# Side-chain replacements in a minibinder against a DUF3024 domain-containing protein

The target is a DUF3024 domain-containing protein, or possibly one domain of it. Its site spans a short helical stretch, several strands and an aromatic, glycine-containing loop at the C-terminal end of the sequence shown.

Target sequence: MAFNDIELANIEKCMEFFLEKRRPAEHLRDELDLQYRIEDDSVVIFEVRLLTWSNTRVEEPVAKIVYNQITGSWSLLWMDKDSNWHHYDEKMLGSFSDAIKLVEDDLQGYFFG

The binder has 71 residues and meets the site with two helices.

Starting design: MKLSKEQIEELLDILYDRRRALKDNHERVYREDLANGSSDIRRKVNNYLYGKRKAAQSIILYLIDEYKKFD

A model of the two together, with the target as the first chain:
């Protein structure tokens, strides 16, 4: 299921503000960056490392924010060390903004540290 | 101080590995805290590990900045 134009605009605006706070300085981003992509009913936030000595691009997922069309609510997931997704909390969230705020705060150290 | 390009590459490998290990330890201590009930000692260890990971990230960014000077 794809997001409509209004939903996409809201997601992109939230992500712009979030990334402004979290991305490395512009001149470092070709080596280490924080990015996102929109996949069907979800937004995935990931770290990108492009180390010139390794000549490899490594993407490490950090967070996944999923819209449940049936309930009209959002789920937040984090990536563990074994590359498995886990729900951040049992409760569903009322908005994308609520989810991204939890990622930004990172009180439990699940996303960044 | 002046580091060679190769020294920076080696340090970055070490720090990326260290950053991952700190995250793994933080997750383990947090899961143990949930399973056994919160404790003051585990909370202090958790805050320490979180702080050390943030420090590692800062040094990683500094070294990337130095690395880019070699082109």
């Amino acid at each position: 299921m794809a997001f409509n134009d209004i939903e996409l605009a809201n997601i992109e605006k939230c992500m712009e503000f979030f990334l402004e706070k979290r991305r490395p300085a512009e001149h470092l981003r070709d080596e280490l960056d924080l990015q996102y992509r929109i996949e069907d009913d979800s937004v995935v936030i990931f770290e990108v490392r492009l180390l010139t000595w390794s000549n490899t691009r490594v993407e490490e997922p950090v967070a996944k924010i999923v819209y449940n069309q049936i309930t009209g609510s959002w789920s937040l997931l984090w990536m563990d060390k074994d590359s498995n997704w886990h729900h951040y909390d049992e409760k569903m969230l009322g908005s994308f903004s609520d989810a991204i705020k939890l990622v930004e705060d990172d009180l439990q150290g699940y996303f960044f540290g | 101080m002046k580091l060679s390009k190769e020294q920076i590459e080696e340090l970055l490998d070490i720090l990326y590995d260290r950053r991952r290990a700190l995250k793994d330890n933080h997750e383990r201590v947090y899961r143990e805290d949930l399973a056994n009930g919160s404790s003051d000692i585990r909370r202090k260890v958790n805050n320490y590990l979180y702080g050390k990971r943030k420090a590692a990230q800062s040094i990683i960014l500094y070294l990337i900045d130095e690395y880019k000077k070699f082109d």

All structures and changes in binding described here come from computation, and none has been measured. Each step is compared with the reference, meaning the best design up to that point, which is initially the starting design.

## Step 1: E27Q and Y67K

Binder E27, in helix 1, rests against target W78, while binder Y67, in helix 2, hydrogen-bonds to target T52 and touches W53. The double replacement is predicted to be beneficial, and the variant becomes the reference.

Q27 keeps the contact with target W78, adds Y110 and hydrogen-bonds to the backbone of M79 and Y110. K67 forms a salt bridge with target E31. An amide can donate hydrogen bonds where a carboxylate cannot, and lysine suits an acidic neighbour, so either replacement could be responsible.

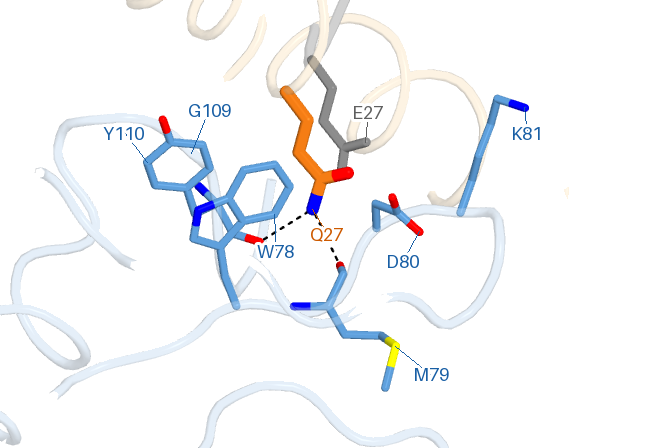
E27Q near target W78, M79 and Y110, with the old side chain in gray, the new one in orange and target residues in blue. Only one of the repeated predictions is pictured each time, with dashes for its possible hydrogen bonds; the text goes by what most predictions agree on, which may be fewer bonds.

## Step 2: R53N

In helix 2, binder R53 hydrogen-bonds to the backbone of target F112 and lies against G113. Asparagine is equivalent by the score and is not kept. N53 retains only the G113 contact, while binder K23 gains one with target F112, suggesting that the arginine's hydrogen bond is dispensable.

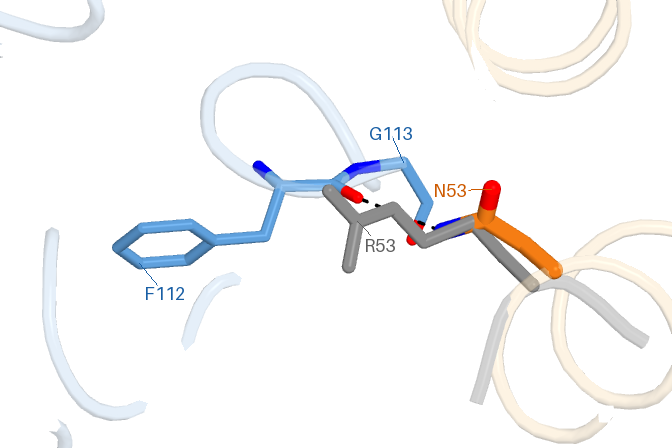
R53N beside target F112 and G113.

## Step 3: D24E and D65E

Binder D24 touches target K81, and binder D65 hydrogen-bonds to target H27 while contacting L28. Lengthening both acids is predicted to be neutral, so the reference stands. The glutamates preserve these contacts, with E65 also leaning on H27. Both positions appear to accommodate an extra methylene group.

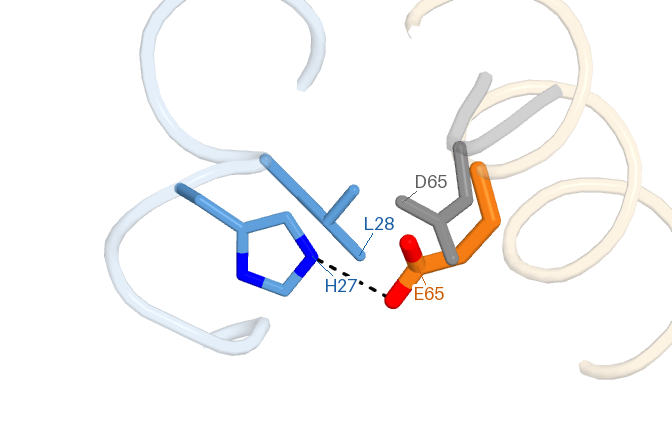
D65E beside target H27 and L28.

## Step 4: R31L and Q57R

Binder R31, in helix 1, lies against target W78, and binder Q57, in helix 2, grazes target L32. The variant is expected to bind about as well as the reference and is set aside.

L31 still meets target W78, and R57 forms a salt bridge with target E47. Among other shifts, binder K23 and Q27 lose their backbone hydrogen bonds to target F111 and Y110, respectively, so gains and losses may cancel.

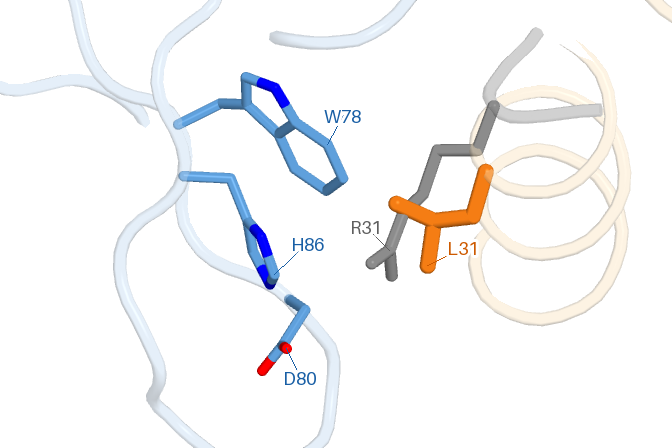
R31L near target W78, D80 and H86.

## Step 5: R31L

Binder R31, the neighbour of target W78, is now replaced alone. The predicted effect is neutral, and arginine stays. Leucine maintains the contact, which suggests that a hydrocarbon surface serves this tryptophan about as well as a charged side chain does.

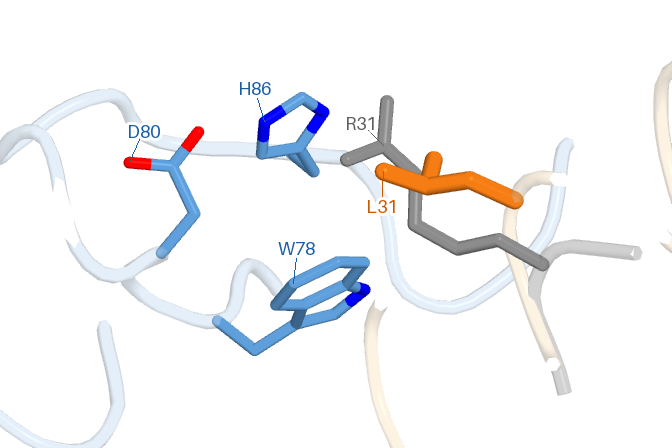
The single replacement R31L with target W78, D80 and H86.

## Step 6: Y30M

In the reference, binder Y30 in helix 1 hydrogen-bonds to target D89 and sits against Q108 and Y110. With methionine, the design is expected to be a much stronger binder, and it becomes the reference.

M30 touches only target Q108, but helix 2 gains hydrogen bonds from binder R42 to target Q108 and from binder N46 to the backbone of target L107. A slimmer, flexible side chain may let the target's C-terminal loop settle against both helices.

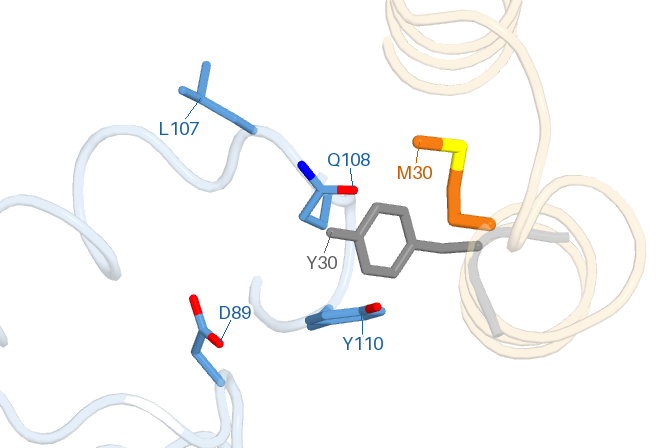
Y30M among target D89, L107, Q108 and Y110.

## Step 7: R31M

Binder R31 now contacts target W78 and Y110. Methionine leaves the design level with the reference by the score and is not adopted. M31 keeps only W78, and as with leucine, nonpolar contact with that ring seems sufficient.

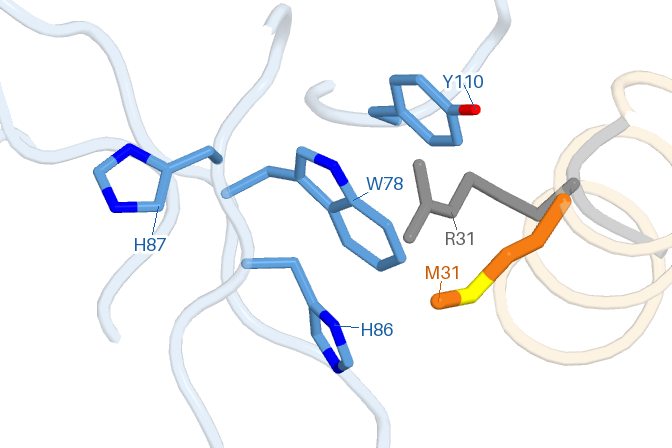
R31M near target W78, H86 and Y110.

## Step 8: D24S

Binder D24, in helix 1, sits against target K81. Serine is predicted to be neutral, and the reference is unchanged. S24 still touches K81, while binder R20 comes near the like-charged target R49. A negative charge at position 24 apparently adds little, despite the adjacent lysine.

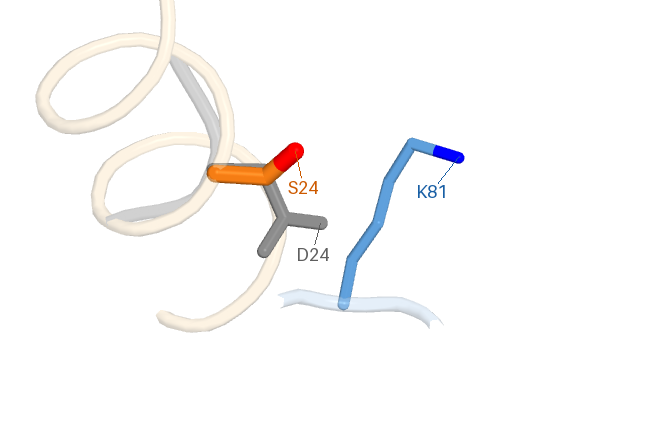
D24S beside target K81.

## Step 9: K23W and D24E

Binder K23, in helix 1, hydrogen-bonds to the backbone of target F111, and binder D24 touches target K81. This pair is far inferior by the score and is discarded.

W23 lies against target D80 and K81 instead of the C-terminal loop, while E24 keeps the K81 contact. Binder R42 and N46 lose their hydrogen bonds to that loop, and binder R20 trades its salt bridge with target E60 for a bond to the K81 backbone. The bulky tryptophan is the likelier cause, since D24E is tolerated in step 3, although K23W is not tested alone.

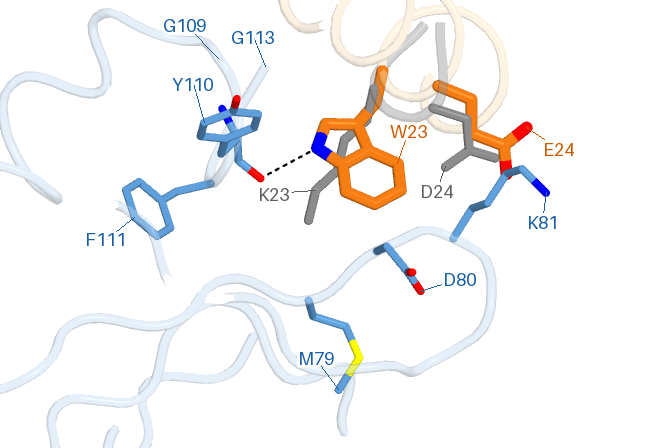
K23W and D24E near target D80, K81 and F111.

## Step 10: R53Y

Binder R53 covers target F112 and G113 and hydrogen-bonds to the backbone of G109 and F112. The tyrosine variant is superior by the score and takes over as the reference.

Y53 covers the same residues without those hydrogen bonds. Binder K23 and H26 now reach target G113, with H26 bonding to its backbone. A flat ring may fit this phenylalanine and glycine surface better than either arginine or the small asparagine.

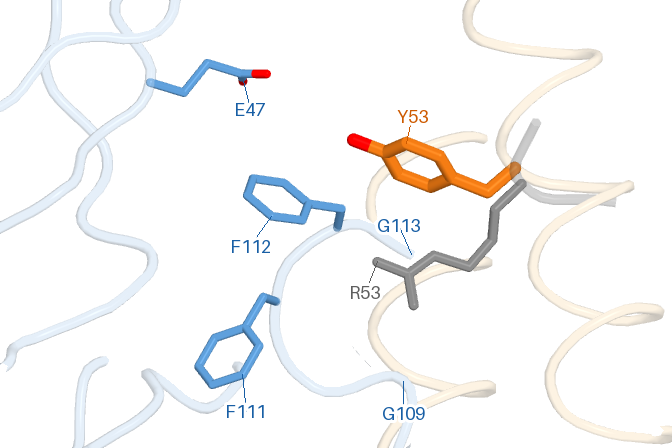
R53Y near target G109, F112 and G113.

## Step 11: L22P

Binder L22, within helix 1, makes only glancing contact with target G113. Proline is predicted to be strongly deleterious, so leucine remains.

P22 has no persistent target contact, and binder R20, H26 and R31 lose their polar links to target E60, G113 and H86, respectively. Proline lacks the backbone amide hydrogen that a helix needs and probably distorts the segment carrying these residues.

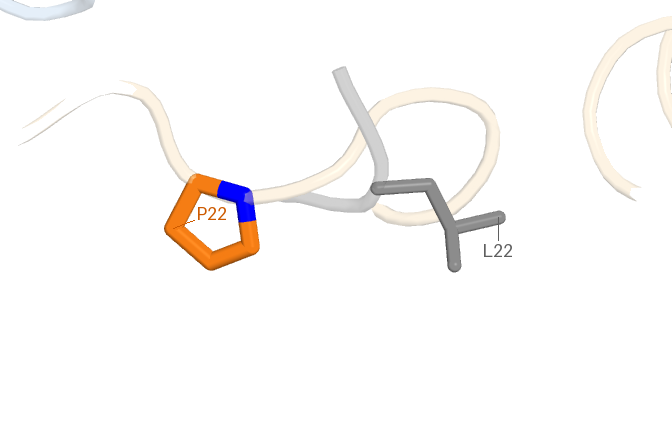
L22P, with the old binder laid onto the new pose and no target residue near enough to draw.

## Step 12: Y50M

Binder Y50, in helix 2, rests on target F112 and G113. The methionine variant is expected to be a far weaker binder and is dropped. It cannot be placed reliably on the target, so its contacts are unknown. The aromatic ring may provide a broad support for the end of the loop that methionine cannot match.

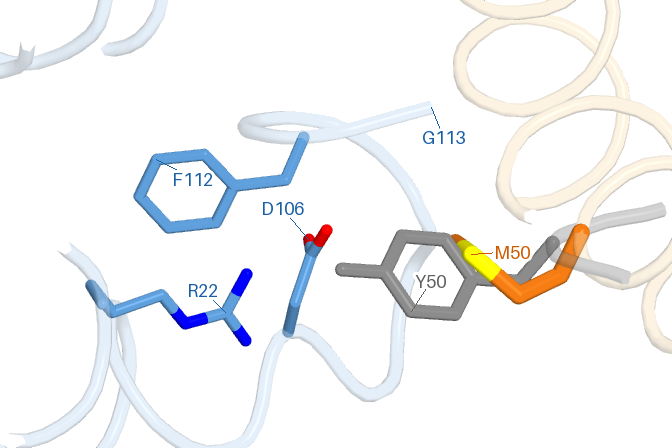
Y50M laid onto the earlier design's pose, near target R22, D106, F112 and G113.

## Step 13: N46E

From helix 2, binder N46 hydrogen-bonds to the backbone of target D106, L107 and G109. By the score, glutamate is markedly inferior, and asparagine is retained.

E46 finds no lasting partner, binder R42 loses its bond to target Q108, and binder Y50 parts from target F112. A longer, charged side chain unable to donate hydrogen bonds is probably a poor match for this stretch of backbone.

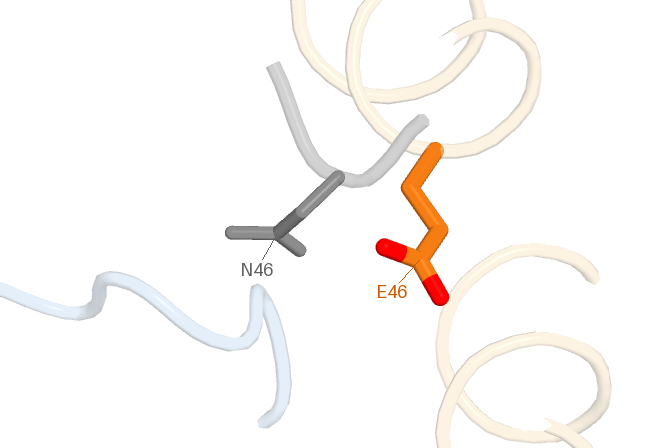
N46E, with the old binder superimposed on the new pose and no target residue within drawing distance.

## Step 14: K23G and Q27L

Binder K23 bonds to the backbone of target F111 and touches G113. Binder Q27 bonds to the backbone of target M79 and Y110 and touches W78. Replacing both is predicted to be highly deleterious, and the reference holds.

No dependable model of the complex emerges. Neither new side chain can form hydrogen bonds, and glycine may also loosen the helix, but their contributions cannot be separated.

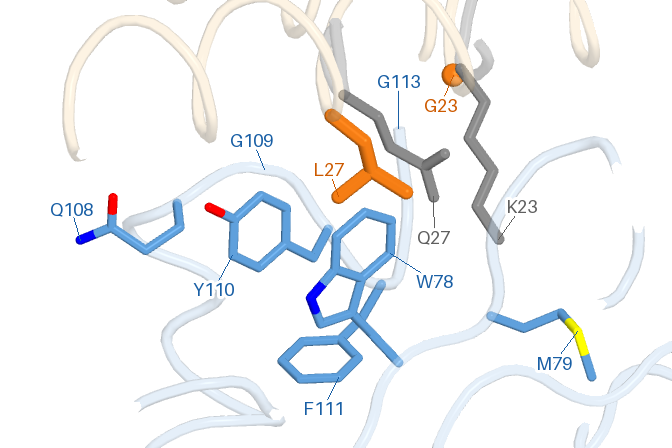
K23G and Q27L laid onto the earlier design's pose, near target W78, M79, Y110 and F111.

## Step 15: M30W

Binder M30 lies against target Q108. A much weaker binder is expected with tryptophan, which is not carried forward.

W30 keeps that contact and adds packing and a hydrogen bond with target Y110. However, binder R31, R42 and N46 lose hydrogen bonds to target H86, Q108 and D106, respectively. As with tyrosine, a large ring here seems to gain local contact at the expense of the surrounding interface.

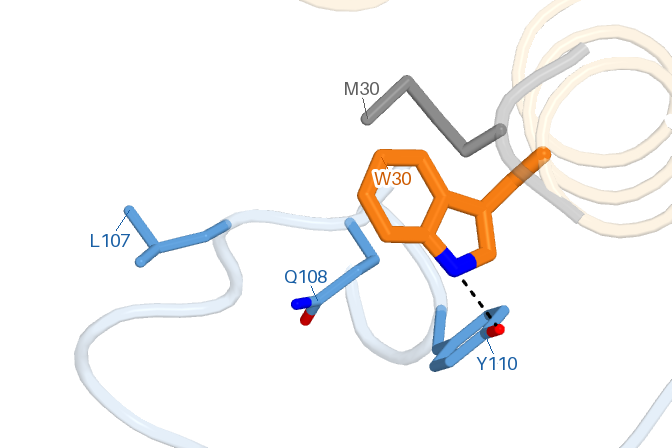
M30W beside target L107, Q108 and Y110.

## Step 16: L22T

Binder L22 only brushes target G113. Threonine ties with the reference by the score and is not kept. T22 makes similarly marginal contact, which supports the idea that proline's effect comes from the backbone rather than from the loss of leucine.

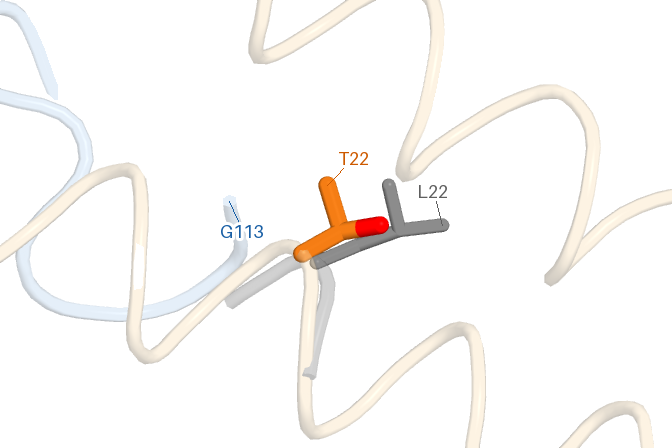
L22T near target G113.

## Step 17: D13F

Binder D13, early in helix 1, has no consistent target contact in the reference. The replacement is predicted to be neutral, and aspartate stays. F13 likewise finds no stable partner, so the added hydrophobic surface seems to go unused. Binder N46 loses its bonds to target D106 and G109, and the contacts do not explain why this carries no evident cost.

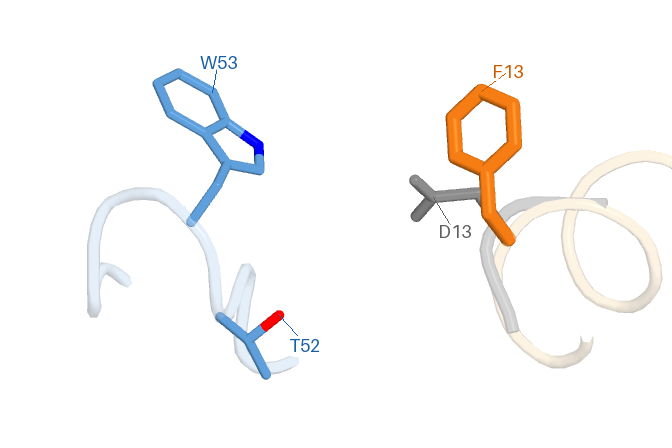
D13F near target T52 and W53.

## Step 18: Q27F

Binder Q27 touches target W78 and bridges the backbones of M79 and Y110. Phenylalanine is far inferior by the score and is rejected.

F27 contacts target W78, D80 and Y110 but cannot supply the hydrogen bonds. Binder R20, R42 and N46 also lose polar links to target E60, Q108 and D106, respectively. Despite its aromatic surroundings, this position appears to need a side chain that pairs with backbone groups.

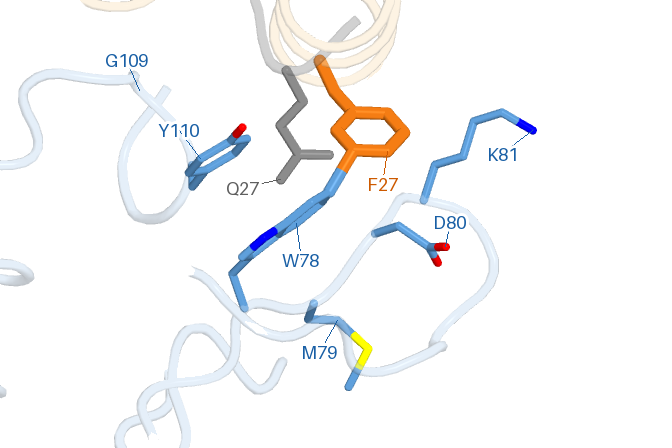
Q27F among target W78, M79, D80 and Y110.

## The final design

The best design overall is the variant from step 10, which carries E27Q, Y30M, R53Y and Y67K. It is expected to be a much stronger binder than the starting design, and its interface is modelled with confidence.

Final sequence: MKLSKEQIEELLDILYDRRRALKDNHQRVMREDLANGSSDIRRKVNNYLYGKYKAAQSIILYLIDEKKKFD

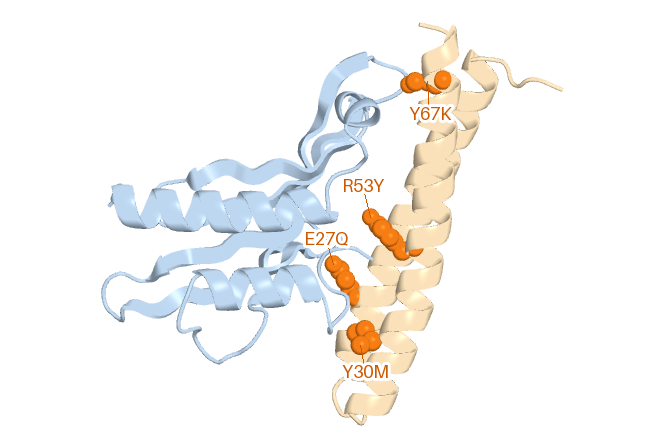
The whole final complex, with the target in pale blue, the binder in pale orange and side chains that differ from the start as orange spheres.

## What the target wants from a binder

The predictions favor a binder that holds the target's C-terminal loop, D106 to G113, largely through its backbone. Amides at binder positions 27 and 46 supply hydrogen bonds, supported by K23 and H26, while R42 bonds to target Q108. Tyrosines at binder positions 50 and 53 cover target F112 and G113, and flexible methionine is preferred at position 30.

Further along helix 2, binder L61 and I64 make nonpolar contact with target L28, and binder K67 and K68 pair with target E31 and D30, although none of these contributions is isolated. Binder positions 13, 24 and 31 accept varied side chains without predicted gain.

The predictions disfavor aromatic rings at binder positions 27 and 30 and probably 23, glutamate at 46, loss of the ring at 50, and proline within helix 1. Above all, they favor side chains that leave the hydrogen bonds around the target's loop intact over larger ones that merely touch more of it.